Nanobody substitutions at a helical site on a Porphyromonas somerae glycosyltransferase

A surface that mixes charged, amide and nonpolar side chains poses a chemical problem: a binder must cover the greasy patches while replacing the hydrogen bonds that neighbouring polar groups make with water. The site considered here, largely helical, is such a surface on a glycosyltransferase family 2 protein from Porphyromonas somerae, and the binder is a 121-residue nanobody. All structures and binding effects described are computed, and none is measured.

Target sequence, possibly one domain of the protein: MVKSTNRMNTTKLLSIIIPAYNVAPYIGKCLDSCLNQDIPHEHYEIIVVDDGSKDDTALVVKQYCNEYPNISYHYQETVAHSSLGVLV

Starting nanobody: QVQLVESGGRLVQTGGSLRLSCAASGDISSSRTMGWFRQAPGKEREFVAAIRLRGGFTYYADSVAGRFTISRDNAKNTVALQMNSLKPEDTAIYYCAAGVLPFSEESYRYWGQGTQVTVSS

Modelled complex:
Amino acid sequence: MVKSTNRMNTTKLLSIIIPAYNVAPYIGKCLDSCLNQDIPHEHYEIIVVDDGSKDDTALVVKQYCNEYPNISYHYQETVAHSSLGVLV
Amino acid sequence: QVQLVESGGRLVQTGGSLRLSCAASGDISSSRTMGWFRQAPGKEREFVAAIRLRGGFTYYADSVAGRFTISRDNAKNTVALQMNSLKPEDTAIYYCAAGVLPFSEESYRYWGQGTQVTVSS
Repeated sequence: MVKSTNRMNTTKLLSIIIPAYNVAPYIGKCLDSCLNQDIPHEHYEIIVVDDGSKDDTALVVKQYCNEYPNISYHYQETVAHSSLGVLV
Repeated sequence: QVQLVESGGRLVQTGGSLRLSCAASGDISSSRTMGWFRQAPGKEREFVAAIRLRGGFTYYADSVAGRFTISRDNAKNTVALQMNSLKPEDTAIYYCAAGVLPFSEESYRYWGQGTQVTVSS
């Protein structure tokens, strides 16, 4: 019986990490470039990290997520400094 | 055999409106997006607008956002470009295309012959 060492039957993962802030006009072009590869999409992932955009960035990225399972979207609000960020 | 045929290009005055239409014949089931590109004399062809065939989400170039509207007509393989508040800078040959990625011109496999839009001062 094949054991847990069969990590090699998973696809090789390349992670493309895209920091995003108010880039609604540009993010679609960026995602298209990342998707326009000769590599099957199941062999890599695209991770968009939204640093608190106020424009339509999230809306644009989510349309891509609906079409491409290898894209994920993570929203976070970047706080320059708040007491919340300094936990005991 | 896939064919894309544009129609509706003509001369129009600044501030005017024009509606372009694109009819696709044949099997475009490999496409996820239909869109419009344009090429002015002496310039590279540029993206104008696109619509996803599933869900109908739309994309626009900054230069046309708020003035142009891409939509699908009642016929499933027909897209239209409503062009309002036209400017002389909008003068170009407008091409209909079908492909996969909205902004990646190279992902568009099928192209029409183009229709001339001229916006006079």

Numbering is sequential along each chain and follows no antibody scheme. Initially, the nanobody's CDR1 and CDR2 loops meet the target between Leu59 and Tyr68, while CDR3 reaches target Tyr64, Tyr68 and the stretch from Gly28 to Asn36. Each design is made from, and compared with, the best so far, called the working design. Substitutions are always in the nanobody.

Design 1. L101F/F103W/E106Q is predicted to bind much more weakly. In the starting CDR3, Leu101 rests against target Asp32, Leu35, Asn36 and Tyr68, Phe103 covers target Gly28, Lys29 and Asp32, and Glu106 hydrogen-bonds to target Asn36. The variant cannot be placed reliably. Larger rings may crowd the interface, but the three effects cannot be separated.

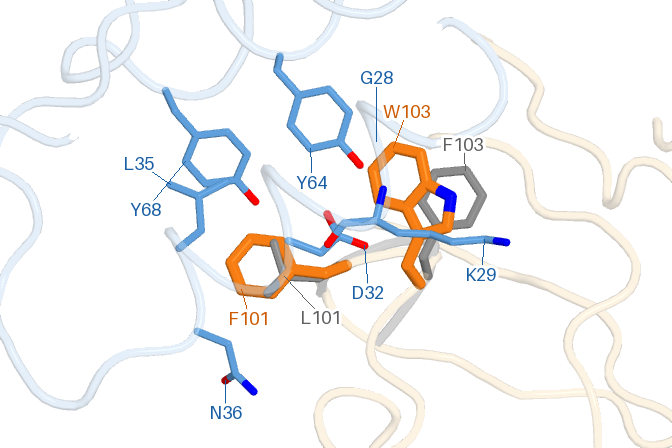
L101F/F103W overlaid on the earlier pose near target Asp32, Leu35 and Tyr68, with old side chains gray, new ones orange and target residues blue. Each close-up shows one of several predicted models, with close polar atoms joined by dashes; a bond that most other predictions lack is treated as absent in the text.

Design 2. L101I alone is expected to be a far weaker binder, and its position on the target is uncertain. Isoleucine matches leucine in size and hydrophobicity but branches closer to the backbone. The space beside target Leu35 and Tyr68 therefore seems to select for shape.

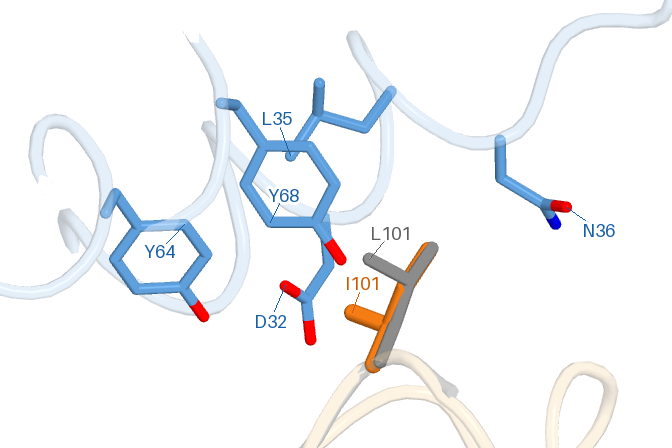
L101I superimposed on the earlier pose, with target Asp32, Leu35, Asn36 and Tyr68.

Design 3. P102M/F103Q/S104I is predicted to be very harmful. CDR3 Pro102 normally touches target Tyr64, and the backbones of Phe103 and Ser104 hydrogen-bond to target Asp32. No dependable binding geometry remains, perhaps because rewriting consecutive residues reshapes the loop that presents those bonds.

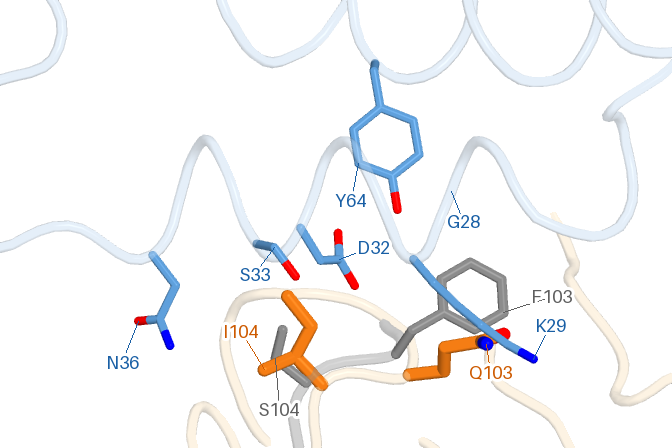
F103Q/S104I overlaid on the earlier pose near target Gly28, Lys29, Asp32 and Asn36.

Design 4. F57G/L101G/E106D is expected to hurt binding severely. The glycines remove the CDR2 ring that lies against target Leu59, Val60 and Gln63, along with the CDR3 leucine, while aspartate shortens the acid facing target Asn36. The complex becomes ill-defined, plausibly through lost nonpolar surface.

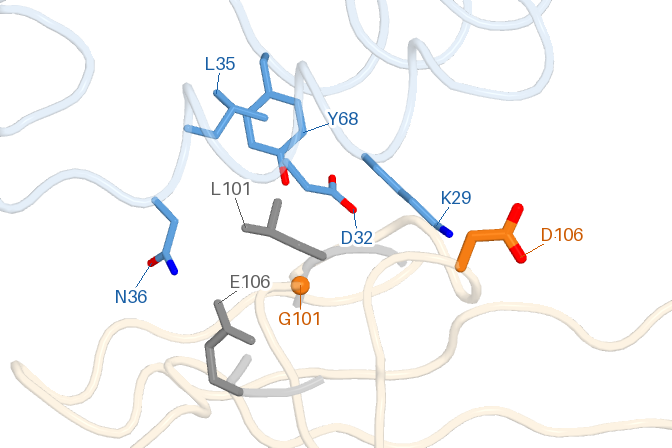
L101G/E106D beside target Asp32, Leu35, Asn36 and Tyr68.

Design 5. With P102R, the nanobody is predicted to bind far worse and finds no trustworthy placement. A compact ring next to target Tyr64 becomes a long, flexible cation. Proline also restrains the backbone, so either poor fit or a loosened loop could be responsible.

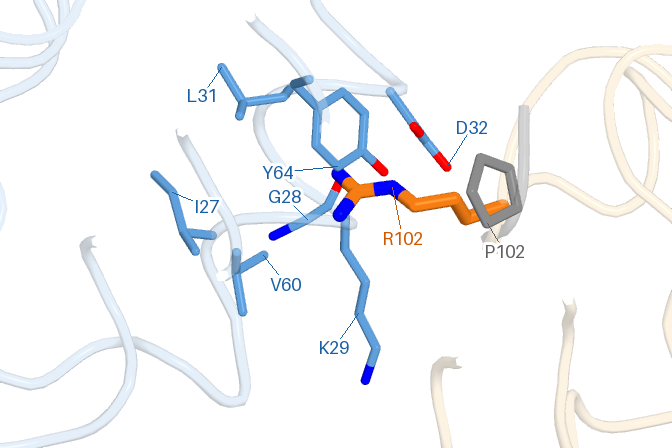
P102R laid onto the earlier pose, with target Gly28, Asp32 and Tyr64.

Design 6. S31V/T33A/V100R is expected to be a much weaker binder. CDR1 Ser31 and Thr33 have no lasting target contact, and CDR3 Val100 only grazes target Tyr68, yet the variant's binding mode is unresolved. These sparse contacts do not explain the loss.

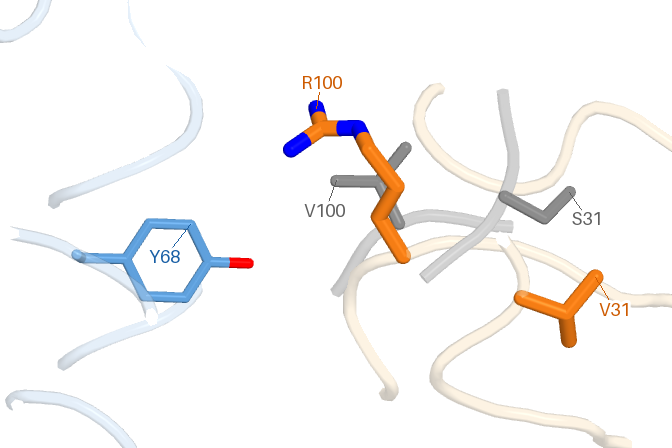
S31V/V100R with target Tyr68.

Design 7. V100D is predicted to bind much more tightly. Where valine merely brushes target Tyr68, Asp100 sits against it and hydrogen-bonds to it through both backbone and side chain. CDR2 Arg52 also gains a hydrogen bond and close contact with that tyrosine, and CDR1 Arg32 settles against target Glu67. A small polar group apparently suits the tyrosine and helps organize neighbouring loops. This becomes the working design.

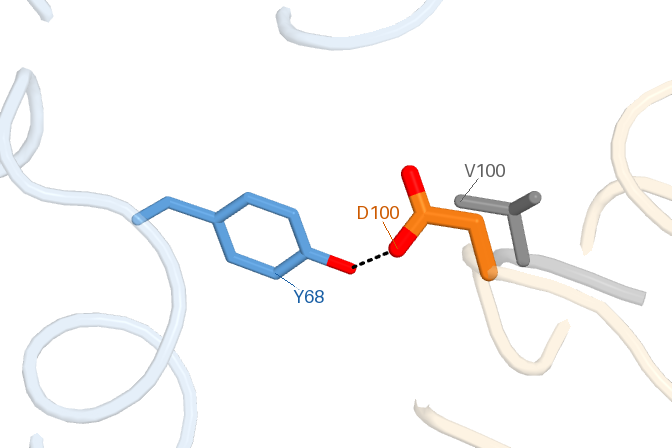
V100D next to target Tyr68.

Design 8. Y59L is expected to hurt greatly. CDR2 Tyr59 lies against target Tyr64, whereas the leucine variant has no well-defined position on the target. Leucine keeps hydrophobicity but lacks the flat ring and hydroxyl, suggesting that one or both matter here.

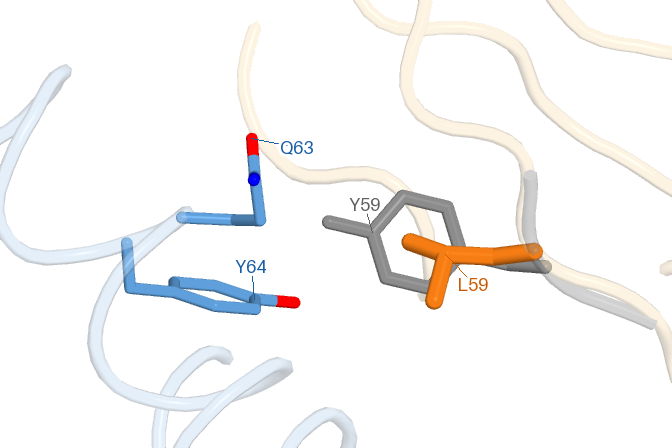
Y59L with target Gln63 and Tyr64.

Design 9. F57E is predicted to bind much worse. Phe57 spans target Leu59, Val60 and Gln63, but glutamate keeps only Gln63. Elsewhere, nanobody Arg32 and Asp100 lose their close fit against target Glu67 and Tyr68, respectively. A carboxylate is probably costly beside this partly nonpolar patch.

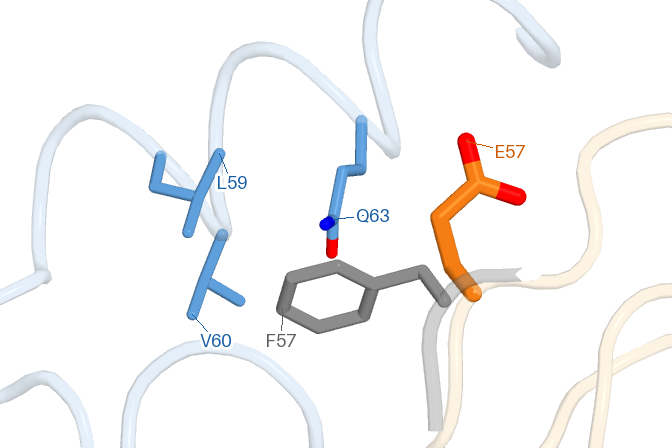
F57E facing target Leu59, Val60 and Gln63.

Design 10. For L101Y/P102Y/E106L, the prediction is far weaker binding, without a credible arrangement of the complex. Bulky rings replace the compact residues beside target Leu35 and Tyr64, and leucine cannot reproduce the side-chain hydrogen bond to target Asn36. Any of these could contribute.

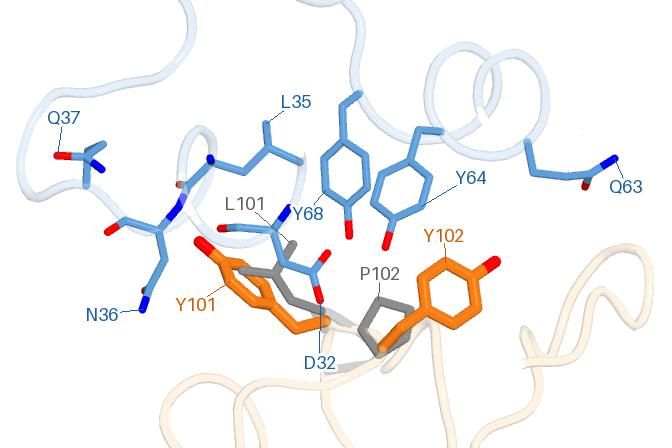
L101Y/P102Y superimposed on the earlier pose near target Leu35, Tyr64 and Tyr68.

Design 11. S104D is expected to be a weaker binder. In the working design, Ser104 only skims target Asp32 and Asn36, while the aspartate gains a hydrogen bond to Asn36. Repulsion from nearby Asp32 may outweigh that bond.

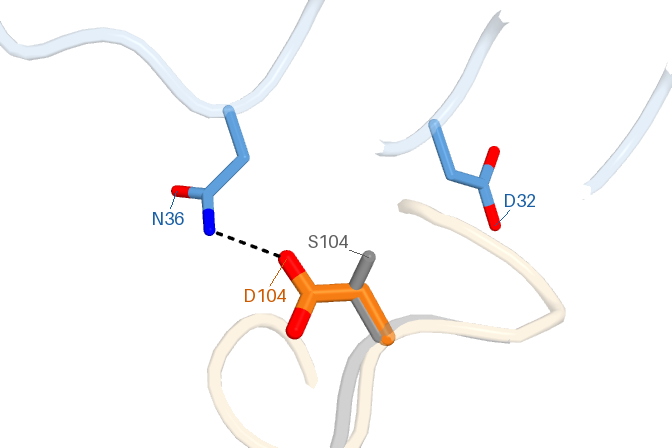
S104D beside target Asp32 and Asn36.

Design 12. F57L/L101F/P102A is predicted to be strongly harmful. Leu57 keeps target Val60 and Gln63 but misses Leu59, Phe101 retains leucine's partners, and Ala102 exchanges contact with target Tyr64 for a backbone hydrogen bond to Asp32. Nanobody Arg52 shifts from lying against target Glu67 and Tyr68 to touching Tyr64 and forming a salt bridge with Glu67. Nanobody Tyr59 reaches target Gly28, and Arg32 loosens against Glu67. The interface seems to rearrange into a poorer fit, with no single cause identifiable.

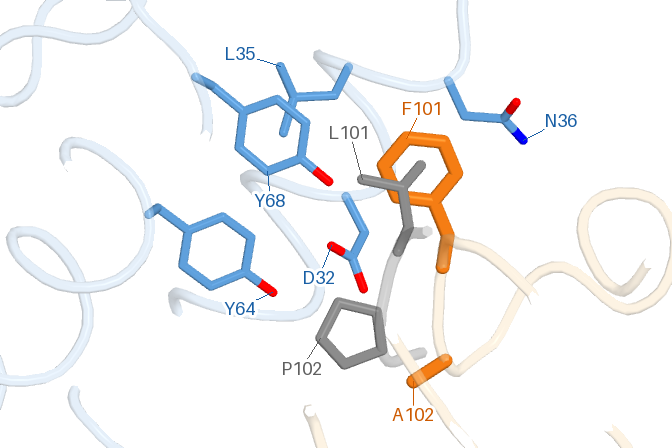
L101F/P102A among target Asp32, Leu35, Tyr64 and Tyr68.

Design 13. F103H is predicted to bind more weakly. Histidine preserves the contacts with target Gly28, Lys29 and Asp32, including the backbone hydrogen bond, and adds a side-chain bond to Asp32. The contacts alone do not account for the decline, though burying a more polar ring may cost more than the new bond repays.

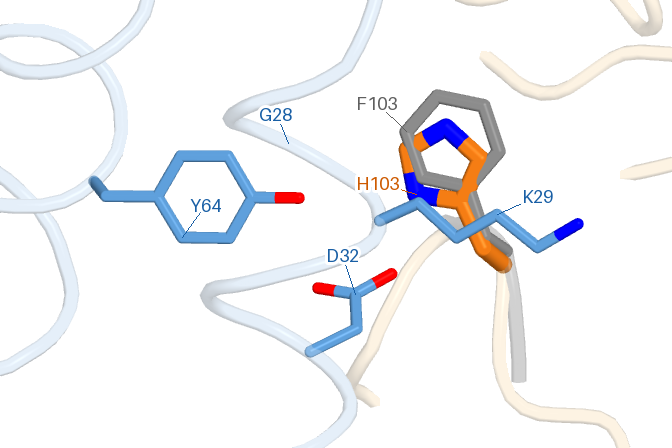
F103H against target Gly28, Lys29 and Asp32.

Design 14. P102K is expected to hurt substantially, leaving the nanobody's placement in doubt. Like arginine, lysine replaces the rigid ring beside target Tyr64 with a long, charged chain. Both results are consistent with a need for compactness or backbone restraint.

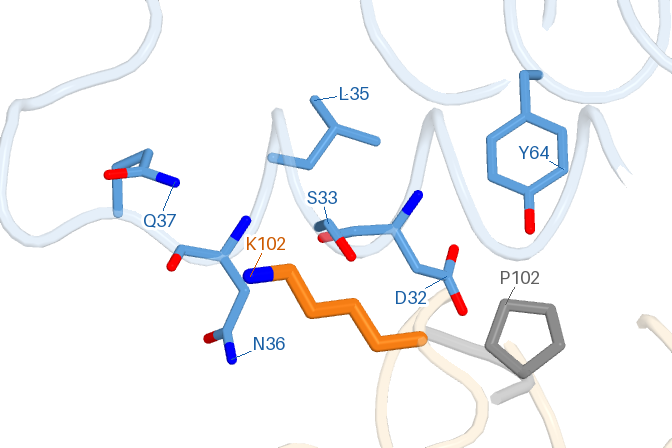
P102K overlaid on the earlier pose near target Asp32, Asn36 and Tyr64.

Design 15. R52F/F57N/E106D is predicted to bind better. Phe52 gives up arginine's hydrogen bond to target Tyr68 but lies against Tyr64, Glu67 and Tyr68. Asn57 leaves target Leu59 and Val60 and hydrogen-bonds to Gln63, while Asp106 keeps the bond to target Asn36. Nanobody Tyr59 gains a hydrogen bond to target Gln63, and the Gly55 backbone gains one to target Glu67. These gains appear to outweigh the loss of Arg32's salt bridge and close fit with target Glu67, and of Asp100's side-chain bond. A ring suits the paired tyrosines and a neutral amide suits glutamine, but neither is tested alone. All three substitutions enter the working design.

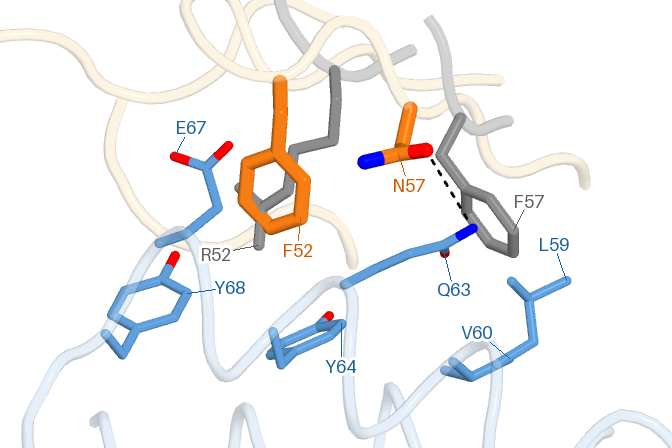
R52F/F57N with target Gln63, Tyr64, Glu67 and Tyr68.

Design 16. L101G is expected to be a far weaker binder, with no reliable orientation on the target. Tested alone here, glycine removes the side chain that meets target Asp32, Leu35, Asn36 and Tyr68. Together with the isoleucine result, this suggests that both leucine's bulk and its shape matter.

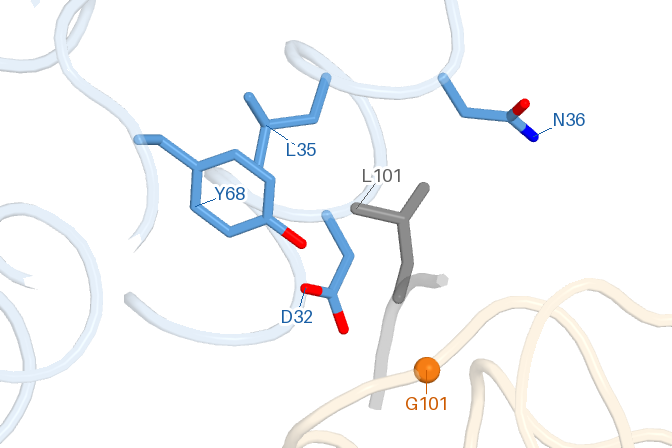
L101G near target Asp32, Leu35, Asn36 and Tyr68.

Design 17. D106T is predicted to be harmless, leaving binding about the same. Threonine hydrogen-bonds to target Asn36 as aspartate does, so a negative charge seems unnecessary here. The working design keeps Asp106.

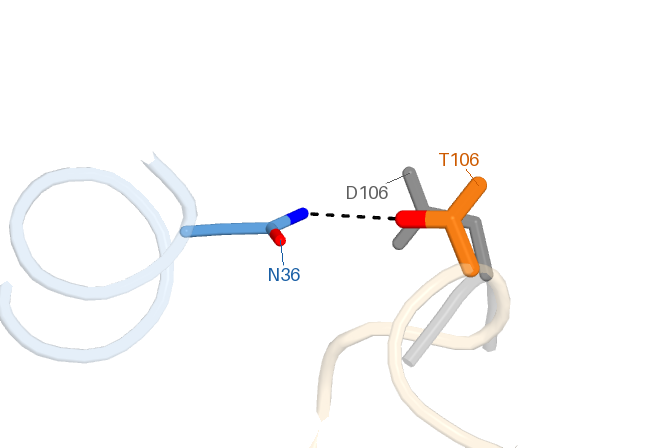
D106T beside target Asn36.

Design 18. R32A/G55A/Y59S is predicted to bind much worse. Arg32 hydrogen-bonds to the target Glu67 backbone and leans on Tyr68, whereas alanine scarcely reaches either. Ala55 loses glycine's bond to target Glu67, and Ser59 loses hold of target Gln63 and Tyr64. Nanobody Arg54 also drops its bond to the target Asn66 backbone. The combined loss probably loosens the grip on this helix.

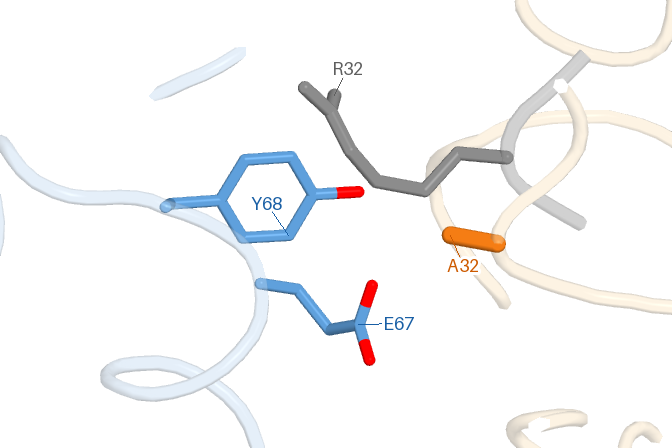
R32A with target Glu67 and Tyr68.

Design 19. L101F/F103I/S104Y is expected to be very harmful. It enlarges the residue beside target Leu35, removes the ring over target Gly28 and Lys29, and adds bulk where the CDR3 backbone bonds to target Asp32. The variant cannot be positioned with confidence, possibly because the loop no longer fits.

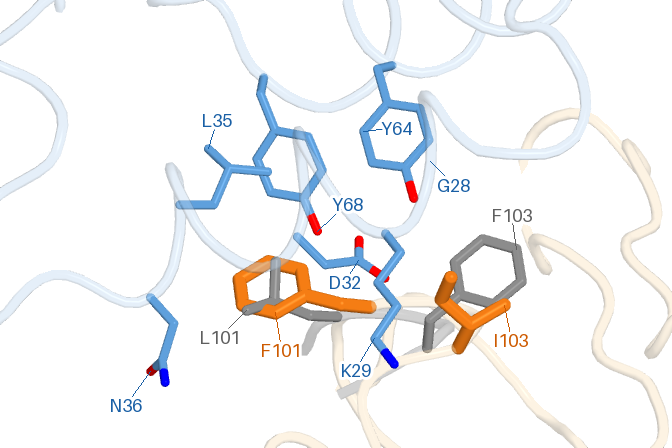
L101F/F103I near target Gly28, Lys29, Asp32 and Leu35.

The best design overall is design 15, which carries R52F/F57N/V100D/E106D. It is predicted to bind far more tightly than the starting nanobody, and its interface is modelled with confidence.

Final nanobody: QVQLVESGGRLVQTGGSLRLSCAASGDISSSRTMGWFRQAPGKEREFVAAIFLRGGNTYYADSVAGRFTISRDNAKNTVALQMNSLKPEDTAIYYCAAGDLPFSEDSYRYWGQGTQVTVSS

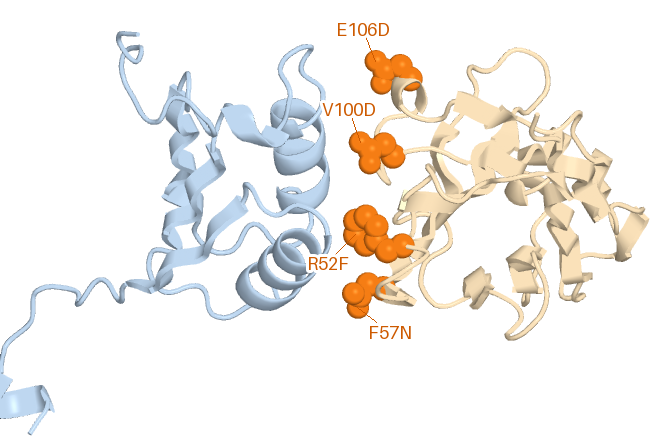
The whole final complex, with the target pale blue, the nanobody pale orange and side chains that differ from the start as orange spheres.

Against this target, the predictions favor a CDR3 with leucine at 101 beside target Leu35 and Tyr68, proline at 102 against target Tyr64, and phenylalanine at 103 over target Gly28 and Lys29. The backbone at 103 and 104 should remain able to bond to target Asp32. Aspartate at 100, facing target Tyr68, gives the clearest individual predicted gain, while 106 accepts either an acid or threonine as a partner for target Asn36.

Along the target's other helix, they favor tyrosine at nanobody position 59 and, as part of a combined change, phenylalanine at 52 against the target tyrosines with asparagine at 57 facing target Gln63. Nanobody Arg32, Arg54 and Gly55 supply polar contacts around target Asn66 and Glu67, although their individual worth is untested. The predictions argue against isoleucine or glycine at 101, long cations at 102, histidine at 103, leucine at 59, glutamate at 57 and aspartate at 104. An added hydrogen bond does not ensure better predicted binding when it brings an unsuitable charge or replaces a well-fitted nonpolar ring.